Design review of a nanobody against Clostridium shikimate kinase

The surface this nanobody covers on Clostridium shikimate kinase is built from a strand near the C-terminus, the loops on either side of it, the last helix and the N-terminal tail. It offers exposed backbone, nonpolar side chains and a few charges. Nothing here was measured, and every structure and effect described comes from computational prediction.

Target sequence: METMNKNIILVGMPGSGRTVIGKILSEKLGFKFFNTDQYIEVKSEESISELLNIEENNSRILENETIEKLSSTKSSIISAGIDVIKDTSNMKKLKENGVVIFIDRSVEKIVQDEEVFNNRSLLKNEVQKLHQLFHERYEIYKKSCDLHLINDNNIDEIVYYICSIWR

Starting binder, 119 residues: QVQLVESGGGLVQAGGSLRLSCTASGRTLDINAMAWFRQAPGKEREFLATVLFRTDKTYYMDSVKGRFTISRDKGKNTVYLQMDSLKPEDTAVYYCTALDNSNGVKDYWGQGTQVTVSS

The two are predicted to dock like this:
């Protein structure tokens, strides 16, 4: 059986489910899973709090090199970091050999996930940062994606659909 | 609920052509993609082609690329599958699917239409 060669590019808010979905897809499709944040910054926990506090490092040059390398791969799942979507050149490279999937999870549900799964209430300023980030990025995510998939506790449906067309 | 109505199936001789169509209907639809699958007797269901509504990008299984063409009617939730150069191994029940995004992702399936290619 022949499979599609296009990469899967996951974009969305921190805590939207990109890593969970990406790892499940990697297992089911036999694709390699990459996270651009891990290629740029590998020493910290992948928590919502840490992702929200990523503001500046010497990452732009390394990010460009990482995207160039990853965009040329085949049969890969690439979880793009939260700032990649703002760079039209990098997004164009990813789209050349990939399908961009916006995983849309509301800020309210991201906050609830932190309490339910991590037994941690986000600080008021962290919730405010999530709302600000959502306001800044939502229309960009929508306009940049090939598929807009709402994650409303339906990860199994999302994974099932993607697997049905990438097999 | 979303309803999918397929048409265009039937009996055709090898080398012939068929055009399948499928319309998704229902209240409050936000269709992301429509696709065609098929299932031959004793085999698993297989993906054939999809069209992504936001970008009109199309994707095909390599085994049907060049013989089958997926298209859609803009402004309607209708997808077509033009099948050319049909072979006996294309005999199957063909299913239309629609990925609706109106309150979380849900994948809907039609009841299928039989395509039989005689040698």
């Amino acid at each position: 059986m022949e499979t599609m060669n296009k990469n899967i590019i996951l974009v969305g808010m921190p805590g939207s489910g990109r890593t969970v979905i990406g790892k499940i897809l990697s297992e089911k499709l036999g694709f390699k899973f990459f996270n651009t944040d891990q290629y740029i910054e590998v020493k910290s926990e992948e928590s919502i709090s840490e992702l929200l506090n990523i503001e500046e490092n010497n990452s732009r040059i390394l990010e460009n090199e990482t995207i160039e390398k990853l965009s040329s791969t085949k049969s890969s799942i690439i979880s793009a970091g939260i700032d990649v979507i703002k760079d039209t050149s990098n997004m164009k490279k990813l789209k050349e050999n990939g399908v961009v999937i916006f995983i849309d999870r509301s800020v309210e549900k991201i906050v609830q996930d932190e309490e339910v799964f991590n037994n941690r209430s986000l600080l008021k300023n962290e919730v405010q940062k999530l709302h600000q980030l959502f306001h800044e990025r939502y229309e960009i995510y929508k306009k940049s994606c090939d598929l807009h998939l709402i994650n409303d506790n339906n990860i199994d449906e999302i994974v099932y659909y993607i697997c049905s067309i990438w097999r | 609920q979303v309803q999918l109505v397929e048409s265009g199936g039937g009996l055709v001789q090898a080398g012939g052509s068929l055009r399948l169509s499928c319309t998704a209907s229902g209240r409050t639809l936000d269709i992301n993609a429509m696709a065609w699958f098929r299932q031959a007797p004793g085999k698993e269901r297989e993906f054939l082609a999809t069209v992504l509504f936001r970008t009109d990008k199309t994707y095909y299984m390599d085994s049907v690329k060049g013989r089958f063409t997926i298209s859609r009617d803009k402004g309607k939730n209708t997808v077509y599958l033009q099948m050319d150069s049909l072979k006996p191994e294309d005999t199957a029940v063909y299913y239309c699917t629609a990925l609706d995004n109106s309150n979380g992702v849900k994948d809907y399936w039609g009841q299928g239409t039989q395509v039989t290619v005689s040698s």

Residues are numbered sequentially along each chain, with no antibody numbering scheme. At the start, the binder's CDR1 and CDR3 hydrogen bond to the backbone of target His148 and Ile150. CDR2 lies over target Asp146 and Leu147 and reaches toward the N-terminus, while framework Phe37 and Phe47 rest on the last helix. Each variant is made from, and compared with, the best design so far, called the template.

Variant 1. With Gly104Arg, the binder ends up with far worse predicted binding. Gly104, in CDR3, only grazes target Ile150, Asp152 and Asn154, and the arginine version has no reliable docked position. A positive charge near an aspartate might seem attractive, but the loop may need glycine's small size or backbone freedom here. The template keeps Gly104.

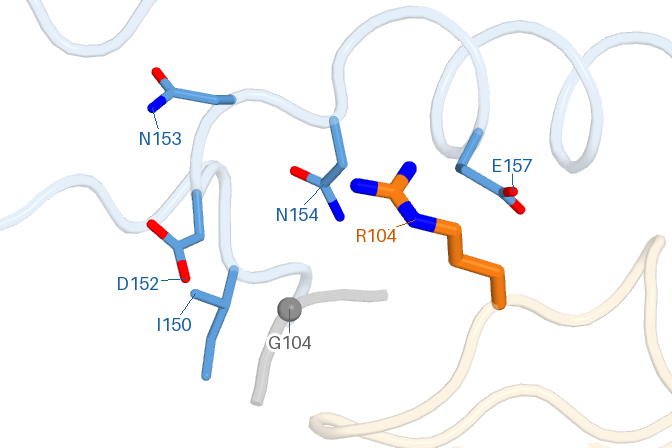
Gly104Arg laid onto the template's pose near target Ile150, Asp152 and Asn154, with the old side chain in gray, the new one in orange and target residues in blue. Here and below, any dashes link polar atoms that lie close in one sampled model; the text goes by what most predictions agree on, which may be fewer bonds.

Variant 2. The Tyr59Thr variant looks like a much weaker binder than the template in the prediction. Tyr59, in CDR2, lies against target Met4, Lys6 and Val99, bridging the N-terminal tail and a strand. With threonine, the complex cannot be placed with confidence. Threonine retains a hydroxyl but probably lacks the reach and broad face to cover these residues, and Tyr59 stays.

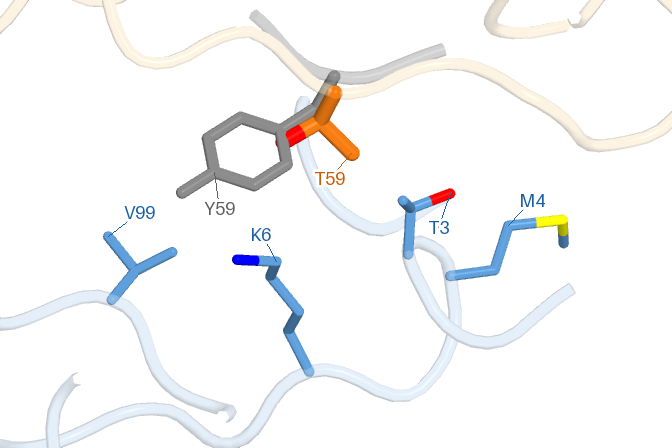
Tyr59Thr with target Thr3, Met4, Lys6 and Val99.

Variant 3. If Arg54Gly is applied to the binder, predicted binding drops sharply. Arg54, in CDR2, hydrogen bonds to the backbone of target Lys142 and leans on Cys145. Glycine leaves the binding geometry uncertain. It removes the hydrogen bond and the packing together and may also loosen the loop, so this variant alone cannot say which matters. The mutation is dropped.

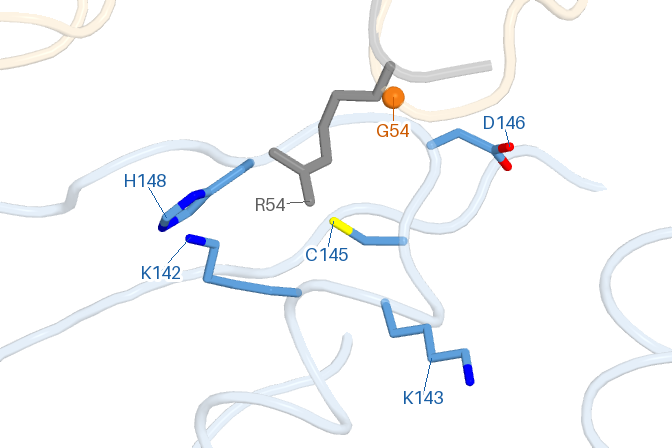
Arg54Gly with target Lys142, Cys145 and Asp146.

Variant 4. If Gly104Ala is engineered into the binder, the target is expected to find it a far looser partner. The glycine's light touch on target Ile150, Asp152 and Asn154 gives way to an unsettled pose. Since a single methyl group is enough, arginine's charge is not needed to explain variant 1. Tight space or a backbone shape that favors glycine would account for both, and the template is unchanged.

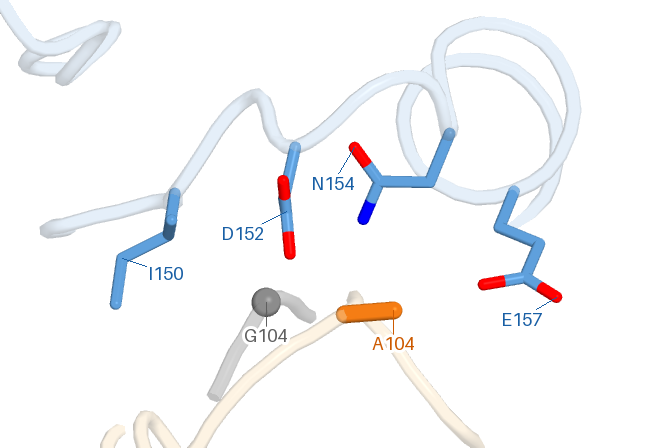
Gly104Ala with target Ile150, Asp152, Asn154 and Glu157.

Variant 5. The Leu52His variant shows greatly reduced binding in the model. Leu52, in CDR2, meets target Leu147 in a purely nonpolar contact, and no dependable arrangement emerges with histidine. A flat, polar ring probably matches that surface poorly in both shape and chemistry. Leu52 is retained.

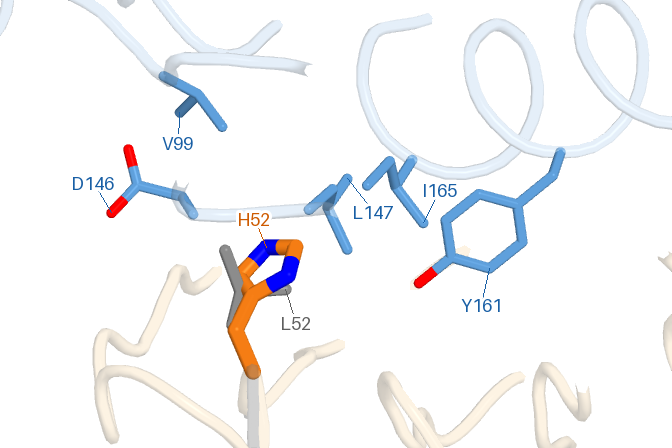
Leu52His laid onto the template's pose near target Val99, Leu147 and Tyr161.

Variant 6. As for Leu99Val, the binder is predicted to bind worse, though the loss is milder than in the preceding variants. Leu99, in CDR3, rests against target Tyr161 on the last helix, whereas the valine version has no trustworthy pose. Valine is still nonpolar, but it is shorter and branches next to the backbone, so it may fall short of the ring. The template keeps leucine.

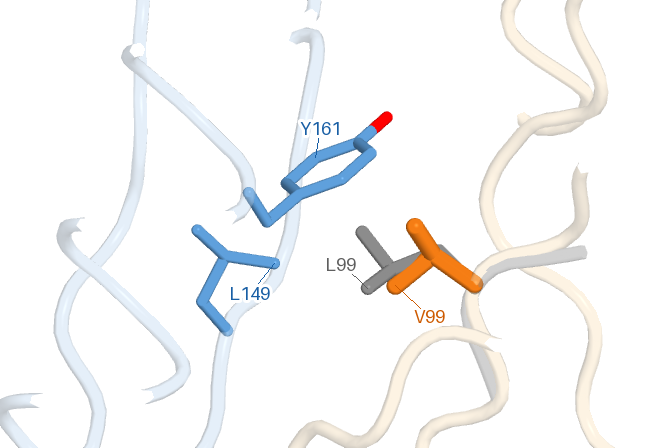
Leu99Val with target Leu149 and Tyr161.

Variant 7. The Asn32Lys variant looks, by computation, like a far poorer binder than the template. Asn32, in CDR1, hydrogen bonds to the backbone of target His148, and with lysine the docking becomes uncertain. Lysine can donate hydrogen bonds too, but its long, charged side chain may suit this strand less well than a neutral amide does. It is not carried forward.

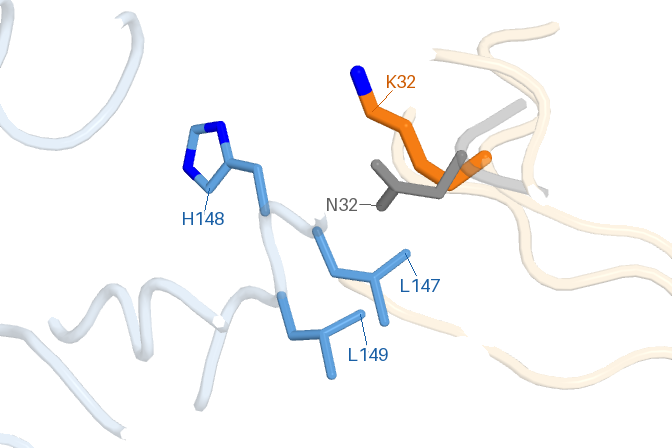
Asn32Lys with target Leu147, His148 and Leu149.

Variant 8. If Arg54Leu is applied, predicted binding goes up by a large margin. The binder gives up arginine's hydrogen bond to the target Lys142 backbone and its contact with Cys145, and leucine settles against Asp146 and Leu147 instead. Elsewhere, binder Asp107 gains a contact with target Tyr161. Read alongside Arg54Gly, this suggests that the hydrogen bond is dispensable but a side chain that packs is valuable. Leucine plausibly extends the nonpolar cover that Leu52 gives Leu147, and it removes a positive charge from the vicinity of the target's lysines. This variant becomes the template.

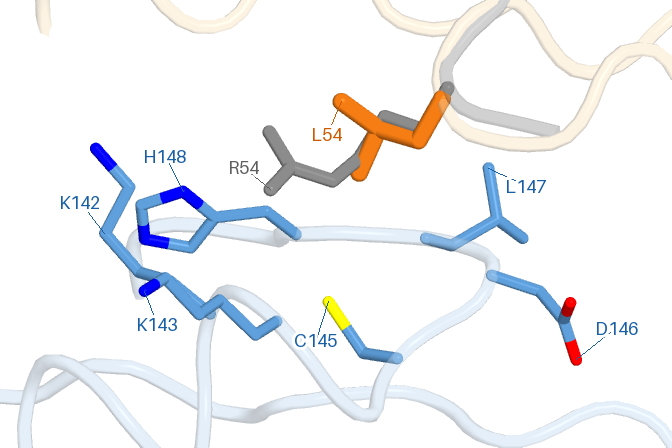
Arg54Leu with target Lys142, Cys145, Asp146 and Leu147.

Variant 9. If Gly104Arg is engineered into the Leu54 template, the target is predicted to find it a much looser partner. Glycine still just brushes target Ile150, Asp152 and Asn154, and arginine again leaves no convincing pose. The gain in CDR2 does not offset what appears to be a local constraint in CDR3, so Gly104 remains.

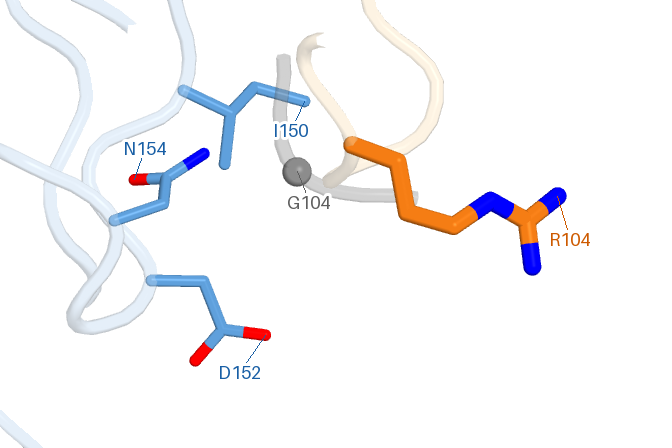
Gly104Arg with target Ile150, Asp152 and Asn154.

Variant 10. The Asn103Pro variant shows a steep fall in computed binding. Asn103, in CDR3, has no lasting contact with the target, so lost contacts do not explain why the proline version fails to dock reliably. Proline restricts the backbone and removes its amide hydrogen, which could distort the loop between binder Asn101 and Val105, both of which touch the target. Asn103 is kept.

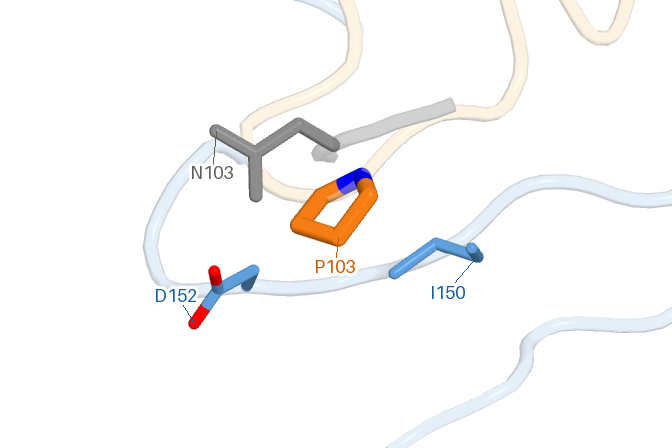
Asn103Pro laid onto the template's pose near target Ile150 and Asp152.

Variant 11. With Leu52Trp, the binder ends up far weaker in the prediction. Leucine's contact with target Leu147 is replaced by no well-defined binding mode. Tryptophan offers ample nonpolar surface, so the trouble is more likely its bulk and rigid shape. As with histidine, a ring seems a poor fit here, and the mutation is discarded.

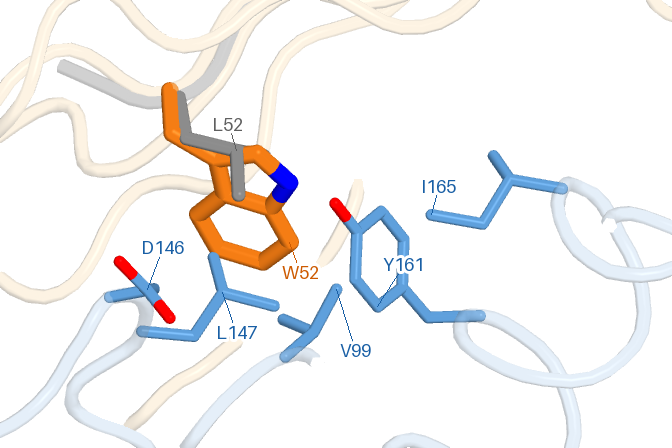
Leu52Trp laid onto the template's pose near target Val99, Leu147, Tyr161 and Ile165.

Variant 12. The Leu99Glu variant looks like a much worse binder than the template, as modelled. Leu99 now touches target Leu149 as well as Tyr161, and the glutamate version cannot be positioned with any certainty. Burying a carboxylate against these residues would probably cost hydration with little in return. Together with the valine result, this points to a need for both reach and nonpolar character. Leu99 stays.

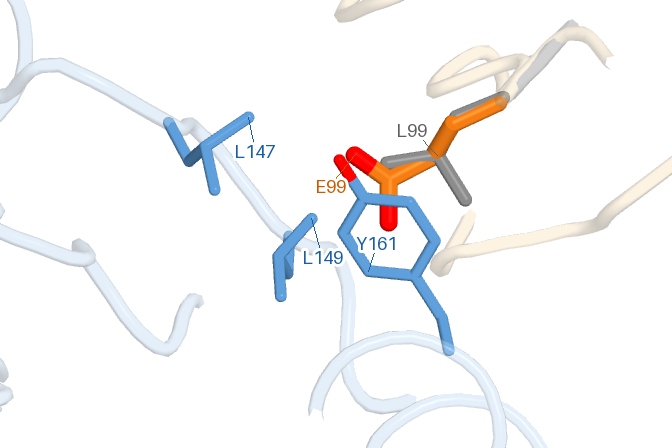
Leu99Glu laid onto the template's pose near target Leu147, Leu149 and Tyr161.

Variant 13. If Asn101Ile is applied, binding is expected to go down steeply. Asn101, in CDR3, hydrogen bonds to the backbone of target His148 and Ile150 while lying against Leu149 and Ile150. Isoleucine yields no credible pose. The nonpolar neighbors might seem to invite it, but its side chain cannot hydrogen bond and would likely leave the strand's polar groups covered and unpaired. The template retains Asn101.

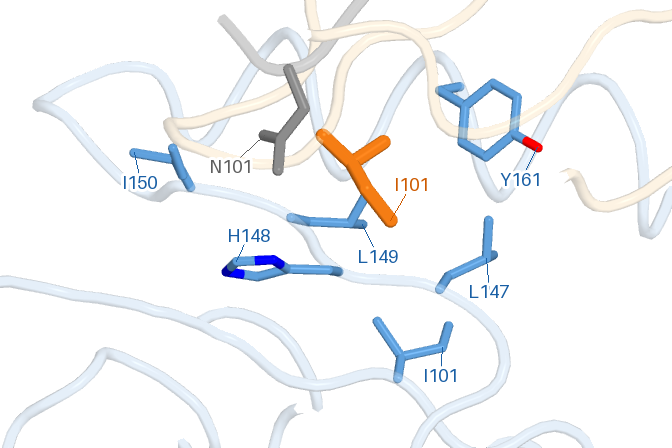
Asn101Ile laid onto the template's pose near target His148, Leu149 and Ile150.

Variant 14. If Asn32Gln is engineered into the binder, the target is predicted to find it a tighter partner. Both residues hydrogen bond to the backbone of target His148 and sit against that histidine, so the contacts alone do not explain the gain. Glutamine keeps the neutral amide that lysine lacked, and its extra methylene may let the same bond form with better geometry. This variant becomes the template, carrying Gln32 and Leu54.

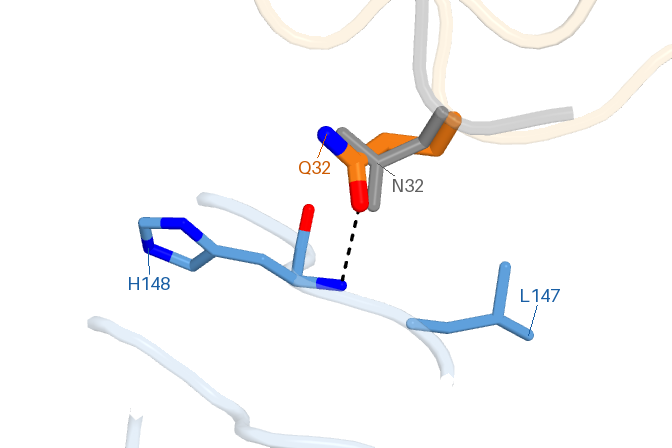
Asn32Gln with target Leu147 and His148.

Variant 15. The Asp107Asn variant shows essentially unchanged binding in the model. This CDR3 position rests on target Tyr161 before and after the mutation. The two side chains are nearly the same shape, which suggests that the contact does not depend on the negative charge. With no clear gain, the template keeps Asp107.

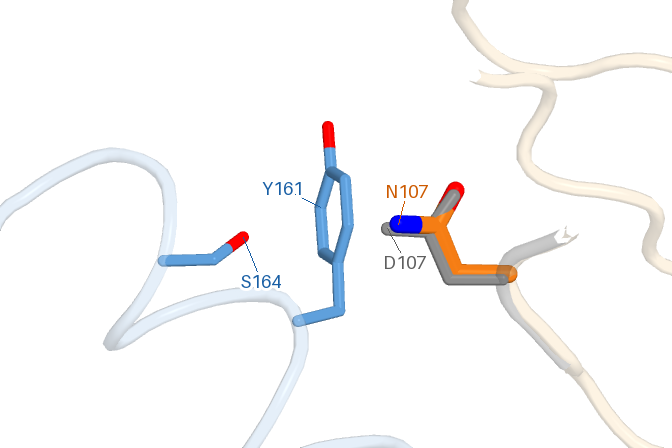
Asp107Asn with target Tyr161 and Ser164.

Variant 16. As for Leu52Val, the binder ends up with much lower predicted affinity. Leucine reaches target Leu147, while the valine version has no secure placement. Valine is aliphatic too but probably too short. With histidine and tryptophan also disfavored, the position appears to need leucine's particular size and shape, and the template stands.

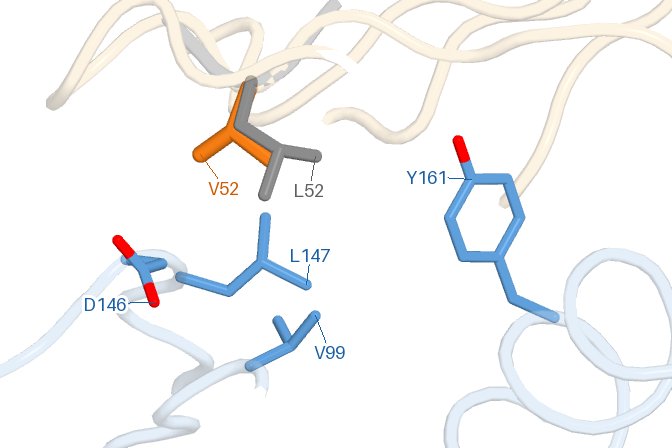
Leu52Val with target Val99, Asp146, Leu147 and Tyr161.

The best design overall is Asn32Gln + Arg54Leu, which is predicted to bind far better than the starting nanobody and has a confidently modelled interface.

Final binder: QVQLVESGGGLVQAGGSLRLSCTASGRTLDIQAMAWFRQAPGKEREFLATVLFLTDKTYYMDSVKGRFTISRDKGKNTVYLQMDSLKPEDTAVYYCTALDNSNGVKDYWGQGTQVTVSS

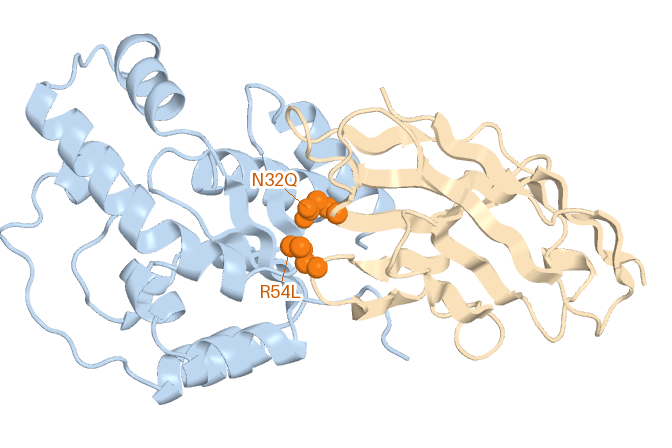
The whole final complex, with the target in pale blue, the binder in pale orange and the side chains of Asn32Gln + Arg54Leu as orange spheres.

The predictions favor a binder that pairs neutral amides with the target's strand backbone and covers the neighboring side chains with well-fitted leucines. Binder Gln32 and Asn101 supply hydrogen bonds to target His148, with Asn101 also bonding to Ile150. Binder Leu52 and Leu54 cover target Leu147, Leu99 covers Leu149 and Tyr161, and the large ring of Tyr59 spans the N-terminal tail and Val99. Binder position 107 accepts either aspartate or asparagine against Tyr161.

Other contacts in the final model are untested by mutation. Binder Thr55 and Lys57 engage target Asp146 through a hydrogen bond and a salt bridge, and Val105 pairs its backbone with Ile150. Binder Phe37 and Phe47 lie on the last helix, while Tyr60 and Lys65 meet the N-terminal tail.

On the binder, the predictions argue against rings or a shorter side chain at 52, valine or a negative charge at 99, lysine at 32, glycine at 54, threonine at 59 and isoleucine in place of the amide at 101. They also favor keeping proline out of 103 and leaving glycine at 104, even though these positions make little or no contact with the target.